Changing a nanobody against a Caulobacter DUF1871 family protein

The target was a DUF1871 family protein from Caulobacter.

Target sequence, possibly one domain of the protein: MNVDRKAALRRIDEIRRVLLADWDPLSVGSNPKLSDEYDFCLGKVLKAIDTGEAGRVVDLLVEMEDYLGVGPTNRESLAPVARRLLELPRT

Starting nanobody, numbered sequentially along the chain: QVQLQESGGGLVQAGGSLRLSCTTSGLTSNGFRLSWFRQAPGEEREFVGAIRWRSGSTDYADSVKGRFTISRDNAKNTFYLQMNSLKTEDTAVYYCAALNRDPDDPFSAYLYWGQGTQVTVSS

Backbone model:
């Protein structure tokens, strides 16, 4: 039974939706043809939210914004995104 | 090793046209999307348009729809951004980016950037 794999894929889908809806620094989140634009960081985001530390999640988002050429964003404005990610079901 | 290189930037008068190229190497044929982004001085980088390599499906930002067209030449591993009816607000460094992924594995995704090419539209 692949219950653990299905749970991980569900978590990834939920993370993707938060990134597209609440973060979206490239303004692509309303376009379903571009829904995978942030997939390059999903694994890193999963690891960051598993620490339970909002500061670690914000640090990662700042790093990803710099990589995307859109930063630096005020850390205060990223805190709500980090909280949304940390509130996601863990399984 | 994935490499992306933009070329074809330059100075052009408003109303004019310019074609940018993005030459790629190291990408697989199995599921990458090539995107164009641009960044003006003091502005955030913004999406311009994208093409999926296998299907040829394209998408564009509203600000460039009807003026810009993305195409490809698979024999040369090259994508083009044809820019028509250029406006001064199109002035920016233009970057190509490649999202390379296995569609069935979200952890396989990698995003690569080119170095950028300057486009300057004068009035």
């Amino acid at each position: 039974m692949n219950v653990d794999r299905k749970a991980a894929l569900r978590r990834i889908d939920e993370i993707r939706r938060v990134l597209l809806a609440d973060w979206d620094p490239l303004s692509v989140g309303s376009n379903p043809k571009l829904s995978d634009e942030y997939d390059f960081c999903l694994g890193k985001v999963l690891k960051a939210i598993d620490t339970g530390e909002a500061g670690r999640v914000v640090d990662l988002l700042v790093e990803m914004e710099d990589y995307l050429g859109v930063g630096p964003t005020n850390r205060e404005s990223l805190a709500p995104v980090a909280r949304r990610l940390l509130e996601l079901p863990r399984t | 090793q994935v490499q992306l290189q933009e070329s074809g930037g330059g100075l052009v008068q408003a109303g004019g046209s310019l074609r940018l190229s993005c030459t790629t190497s190291g990408l697989t044929s199995n599921g990458f999307r090539l995107s164009w982004f641009r960044q003006a001085p003091g502005e955030e980088r913004e999406f311009v348009g994208a093409i999926r390599w296998r299907s040829g499906s394209t998408d564009y930002a509203d600000s460039v729809k009807g003026r810009f067209t993305i195409s490809r030449d698979n024999a040369k591993n090259t994508f083009y951004l044809q820019m028509n009816s250029l406006k001064t607000e199109d002035t920016a460094v233009y970057y190509c980016a490649a999202l390379n992924r296995d569609p069935d594995d979200p952890f396989s995704a990698y995003l690569y950037w080119g170095q950028g090419t300057q486009v300057t539209v004068s009035s």

All structures and binding outcomes described here were computed, and none was measured.

In round 1, under S57->R + L99->F, predicted affinity for the target went down. Binder S57 in CDR2 had only grazed target K33, while L99 in CDR3 had rested against target D36. The variant could not be placed reliably, so its contacts were unknown. An arginine near a lysine may have been repelled, or the phenyl ring may have been too bulky. Neither change was kept.

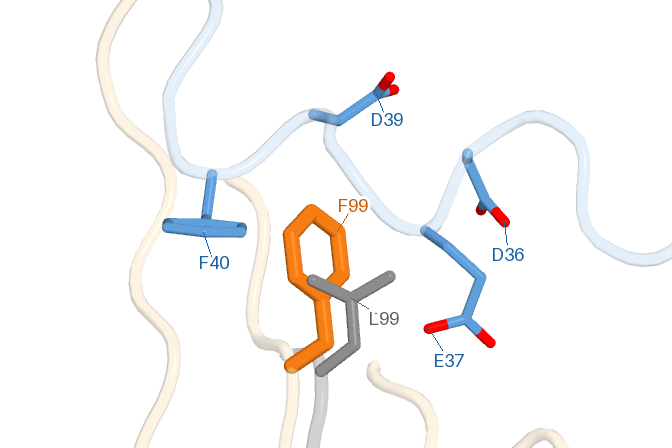
L99->F beside target D36, E37, D39 and F40, with the old side chain in gray, the new one in orange and target residues in blue. Throughout, dashed lines are the polar contacts of just the one model drawn; only those that persist from model to model count as bonds in the text.

Round 2 tried L111->H in CDR3, and the prediction, in a word, was neutral. Leucine had lain against target F40 and Y67, with its backbone hydrogen-bonded to Y67. Histidine kept the backbone bond and the F40 contact, and exchanged the packing on Y67 for a hydrogen bond to target E37. Elsewhere, binder F47 lost touch with target V28. Gains and losses seemed to cancel, and the starting design remained the best so far.

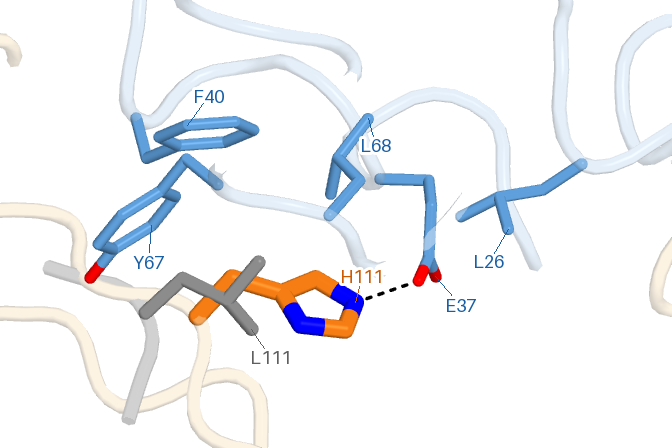
L111->H among target L26, E37, F40, Y67 and L68.

When S57->H + D59->E + L111->M was introduced in round 3, the computed verdict for binding was impairment. Binder D59 in CDR2 had hydrogen-bonded to target N31 and leaned on target K33, which S57 also brushed. The longer glutamate may have misplaced that bond, and flexible methionine may have fitted target F40 and Y67 less well than leucine. With no dependable model of the complex, these remained guesses, and the changes were dropped.

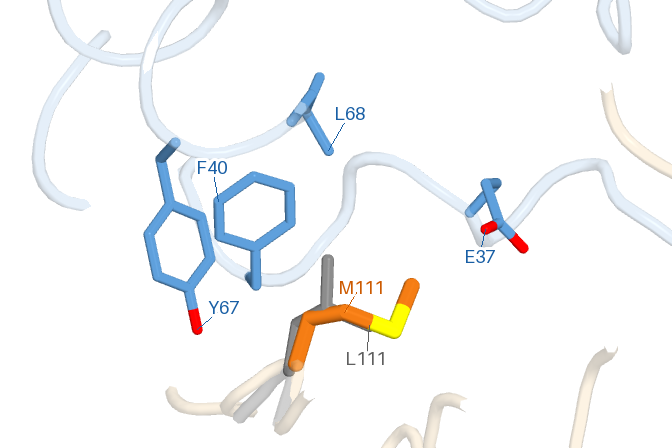
L111->M laid onto the earlier design's pose, with target E37, F40, Y67 and L68.

The round 4 variant, R101->P + Y110->D + L111->I, was expected to bind less tightly than the best design so far. All three positions lay in CDR3. Binder R101 had formed a salt bridge with target D39, Y110 had skimmed target F40, and L111 had covered F40 and Y67. No reliable pose emerged. Proline could have distorted the loop, and aspartate brought negative charge toward an acidic surface, but the effects could not be separated. The set was discarded.

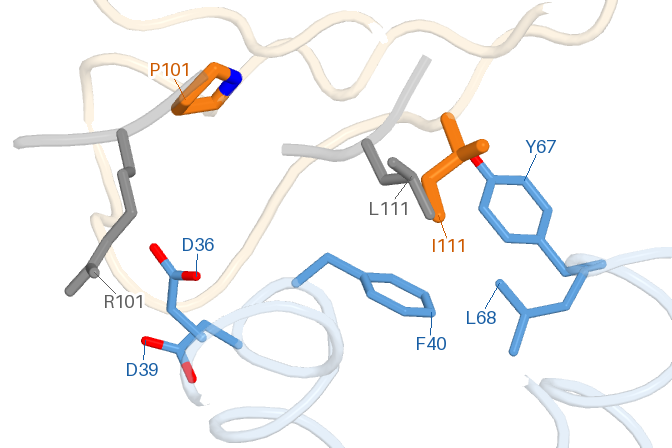
L111->I and R101->P with target D36, D39, F40, Y67 and L68.

For P106->Y + A109->L in round 5, the prediction was weakened binding. In CDR3, P106 had touched target L9 and I12, and A109 had sat against target D39. Both replacements were larger, and one removed a proline that may have shaped the loop. Crowding was plausible, although the variant's position was too uncertain to show it. The starting design stayed in place.

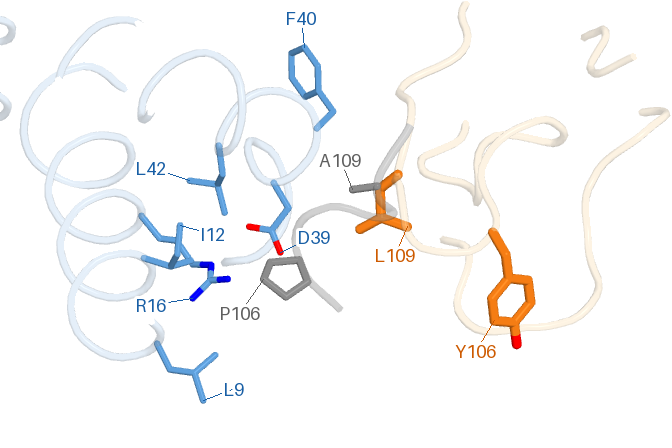
A109->L and P106->Y with target L9, I12, R16, D39, F40 and L42.

In round 6, R101->N + F107->I was predicted to leave the nanobody better able to bind. Although R101 had paired with target D39, it had also held its positive charge close to target R16. Neutral asparagine gave up both interactions and hydrogen-bonded to target D36. Further along CDR3, F107 had contacted target I12, G43 and L46, whereas the smaller isoleucine settled on G43, where the lack of a side chain leaves the helix open to close approach. Relief of repulsion, a closer hydrophobic fit or both may have helped. The pair was carried forward.

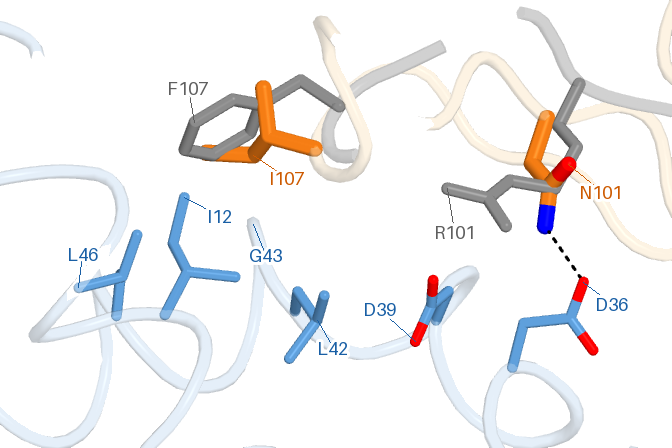
F107->I and R101->N with target I12, D36, D39, L42, G43 and L46.

Under Y110->V + L111->H in round 7, modelled affinity went up. Valine, like tyrosine before it, hardly reached target F40. H111 kept leucine's contact with F40 and its backbone bond to target Y67, while also packing against Y67 and making a further hydrogen bond to it, as a polar aromatic ring can. Binder R45 in the framework gained a backbone-to-backbone hydrogen bond with target G69. Since L111->H alone had been neutral in round 2, the benefit may have come from V110 or from histidine acting in an altered loop. Both changes were kept.

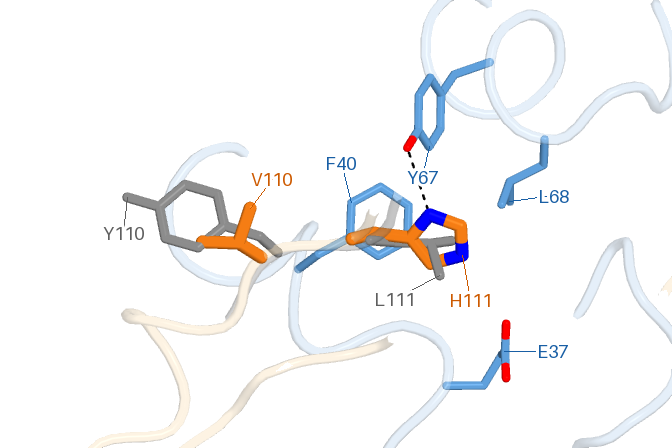
L111->H and Y110->V with target E37, F40, Y67 and L68.

Round 8 brought R52->S + V110->D + H111->R, and the word for its predicted binding was worse. Binder R52 in CDR2 had bonded to the backbone of target K33 and formed a salt bridge with target D36; the short serine made no lasting contact. D110 stayed at the fringe of target F40. R111 gained a salt bridge with target E37 and retained the packing and backbone bond, but lacked histidine's extra hydrogen bond to target Y67. The new salt bridge apparently did not make up for the other effects, and the variant was set aside.

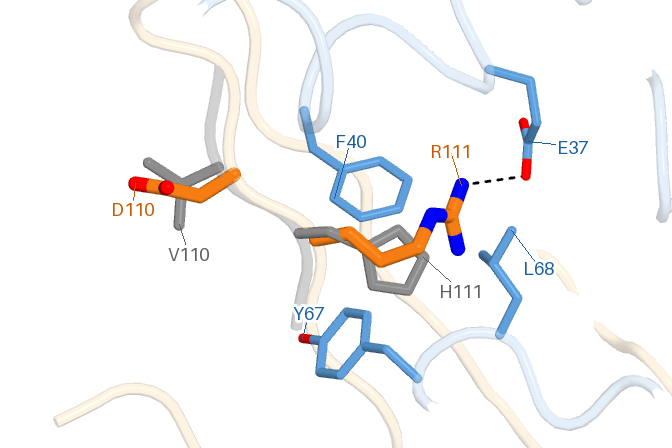
H111->R and V110->D with target E37, F40, Y67 and L68.

With L99->W + Y112->R introduced in round 9, the computed verdict was severe impairment. L99 had fitted against target D36, while Y112, at the end of CDR3, had only brushed target Y67. The variant found no convincing placement. Tryptophan may have been too large for the space beside the target helix, though this pair alone could not assign the blame. The round 7 design remained the best so far.

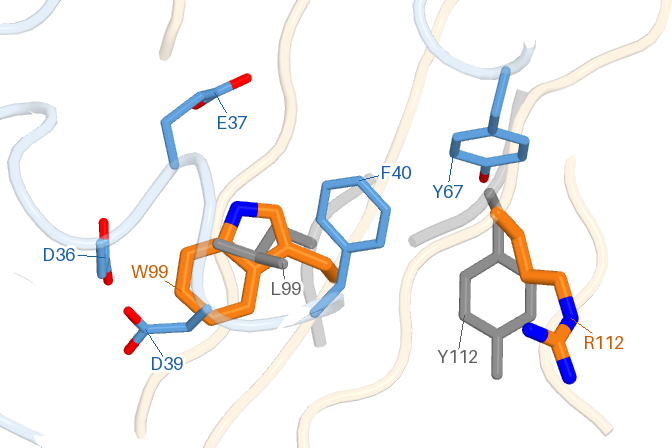
L99->W and Y112->R with target D36, E37, D39, F40 and Y67.

Taken alone in round 10, N101->W was expected to bind less tightly than the best design so far. Asparagine's hydrogen bond to target D36 gave way to a glancing touch. Binder R45 also lost its hold on target G69, and binder F47 parted from target V28, although P106 reached target L9 and H111 bonded to target E37. The large indole may have shifted the nanobody enough to loosen its framework contacts. N101 was retained.

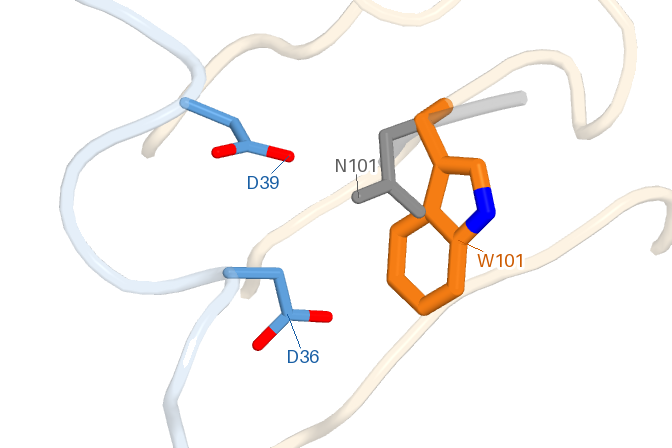
N101->W with target D36 and D39.

For I107->F + A109->V in round 11, the prediction was greatly weakened binding. In the best design so far, I107 lay against target I12, L42 and G43; phenylalanine reached L46 in place of L42. Valine kept alanine's contact with target D39 and added F40. Meanwhile, the backbone bond from binder R45 to target G69 disappeared, H111 traded its extra hydrogen bond with target Y67 for one with E37, and P106 moved from target I12 to L9. The added bulk in CDR3 probably displaced useful contacts elsewhere, even though the local packing looked reasonable. Neither change was adopted.

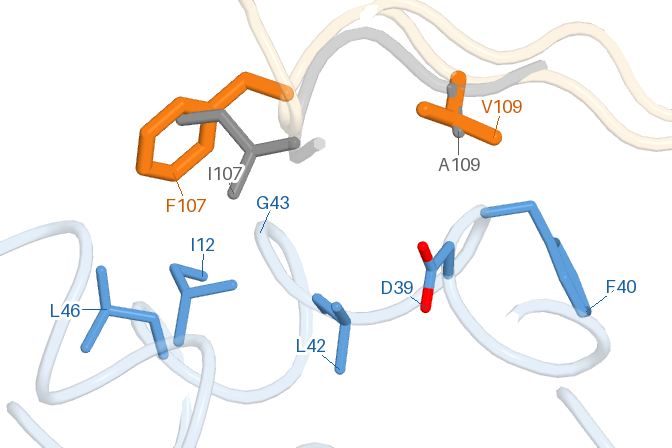
I107->F and A109->V with target I12, D39, F40, L42, G43 and L46.

In round 12, R33->H + A50->L + L99->Y was predicted to leave the nanobody far less able to bind. Binder R33 in CDR1 had lain along target L34 and formed salt bridges with target D36 and E37. Histidine, shorter and mostly uncharged, was unlikely to replace them. The other changes enlarged A50 in CDR2, which had just reached target L34, and L99 beside target D36. No trustworthy pose was available to distinguish lost charge from crowding, and the set was rejected.

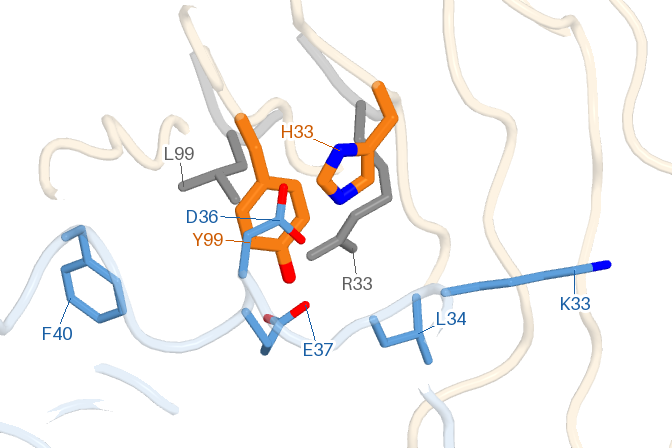
R33->H and L99->Y laid onto the earlier design's pose, with target K33, L34, D36, E37 and F40.

Under R33->Y + Y112->F in round 13, predicted affinity fell steeply, and the complex could not be modelled with confidence. The change at binder position 112 removed only a hydroxyl from a residue that scarcely met target Y67. The change at 33 removed the positive charge facing target D36 and E37, making it the likelier cause, although it was never tested alone. Both were dropped.

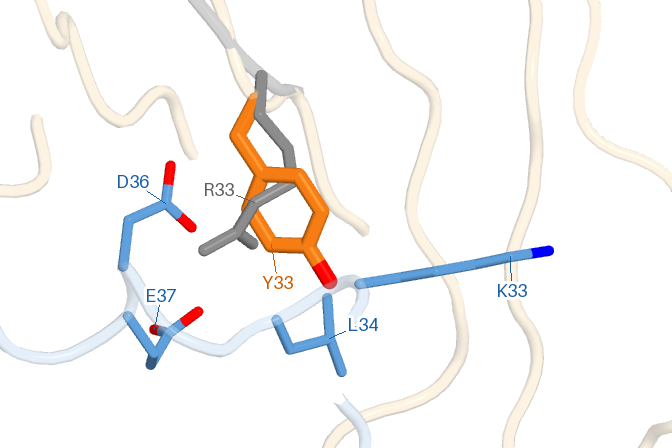
R33->Y laid onto the earlier design's pose, with target K33, L34, D36 and E37.

Round 14 tried R52->S + H111->I, and its modelled binding could be summed up as worse. Serine again lost arginine's links to target K33 and D36. Isoleucine preserved the packing on target F40 and Y67 and the backbone bond, but its side chain could not hydrogen-bond. In the binder framework, E44 left target V70, and R45 and W113 lost their bonds to the backbones of target G69 and Y67, although R45 found that of L68. The net loss of polar contacts may have explained the result, and the round 7 design stood.

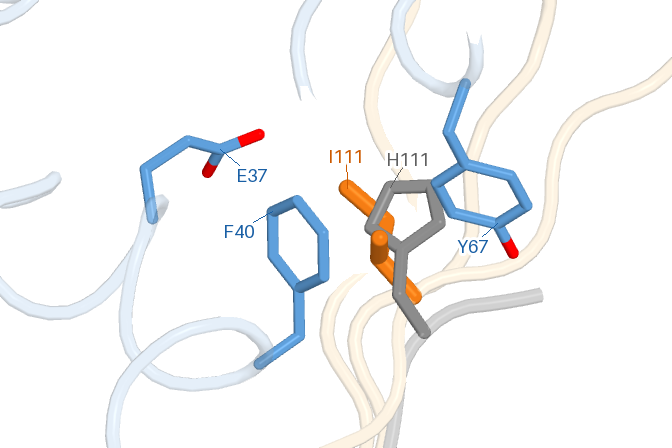
H111->I with target E37, F40 and Y67.

When L99->W was introduced by itself in round 15, the computed verdict was severe impairment. Leucine had nestled against target D36, whereas the tryptophan variant had no credible pose. This change was therefore enough for a large loss without the Y112->R of round 9. Variants carrying phenylalanine or tyrosine here had also fared badly, suggesting too little room for an aromatic ring. L99 stayed.

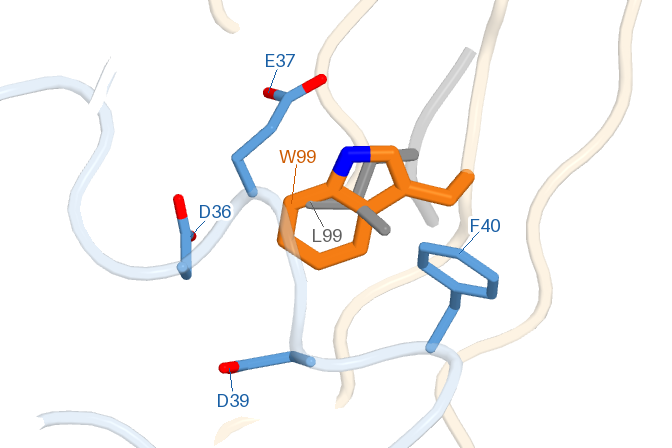
L99->W with target D36, E37, D39 and F40.

Taken alone in round 16, N101->L was expected to bind more tightly than the best design so far. Leucine packed against target D36 in place of asparagine's hydrogen bond, and binder L99 shifted from target D36 to E37. An exposed hydrogen bond competes with water and can be worth less than a snug fit, even beside an acidic residue. Together with the tryptophan result, this suggested that position 101 suited a hydrophobic side chain of moderate size. L101 was carried forward.

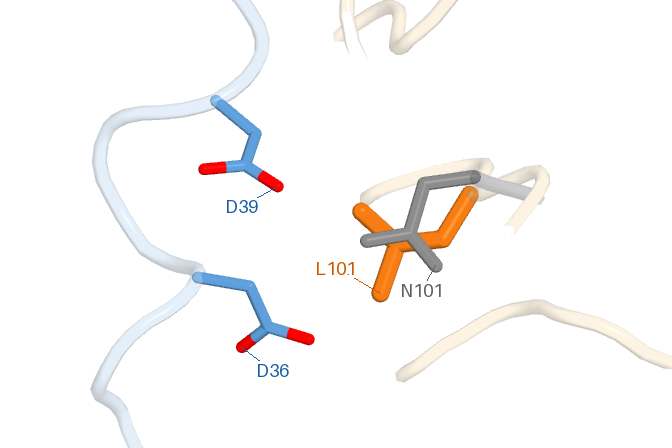
N101->L with target D36 and D39.

For R52->N + S55->D + D59->P in round 17, the prediction was improved binding. All three changes lay in CDR2. N52 lost the salt bridge with target D36 but, unlike serine earlier, kept the hydrogen bond to the backbone of target K33. D55 formed a salt bridge with that lysine, where S55 had made no stable contact. P59 gave up aspartate's bond to target N31 and packed against both K33 and L34, and binder S57 also closed onto K33. The loop appeared to fit around the lysine more fully, though no single change could take the credit. All three were kept.

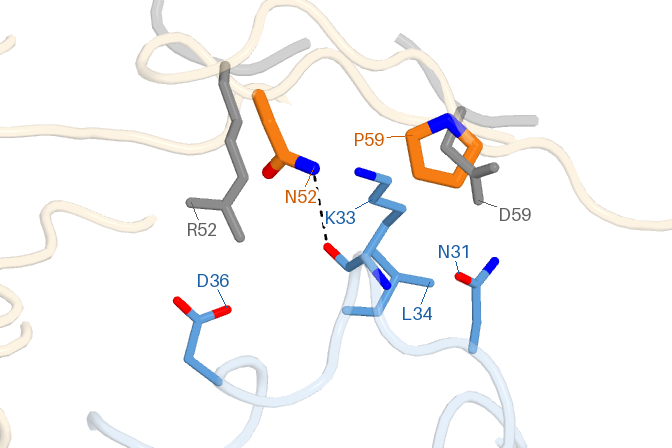
D59->P and R52->N with target N31, K33, L34 and D36.

The round 17 design was the best overall, with a confidently modelled interface and far better predicted binding than the start. It differed from the starting nanobody by R52->N + S55->D + D59->P + R101->L + F107->I + Y110->V + L111->H.

Final sequence: QVQLQESGGGLVQAGGSLRLSCTTSGLTSNGFRLSWFRQAPGEEREFVGAINWRDGSTPYADSVKGRFTISRDNAKNTFYLQMNSLKTEDTAVYYCAALNLDPDDPISAVHYWGQGTQVTVSS

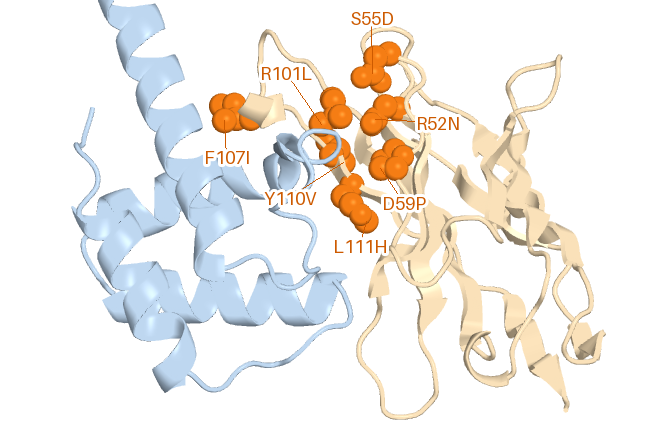
The whole final complex, with the target in pale blue, the binder in pale orange and side chains that differ from the start as orange spheres.

Against this target, the predictions favored matching charge locally: binder R33 facing target D36 and E37, and binder D55 facing target K33, supported by a hydrogen-bonding N52 and a closely packed P59. In CDR3 they favored modest aliphatic side chains, with leucines at 99 and 101 against the acidic helix, isoleucine at 107 over target I12, L42 and G43, and compact P106 and A109 nearby. Histidine at 111, alongside V110, suited target F40 and Y67. The binder framework carried the rest, with F37 and F47 on target L26, V28 and L34, and E44, R45 and W113 along target Y67 to G71.

The predictions most clearly disfavored tryptophan at binder position 99 or 101. On the less certain evidence of combined changes, they also argued against other aromatic rings at 99, replacing R33, serine at 52, aspartate at 110, and added bulk at 106, 107 and 109.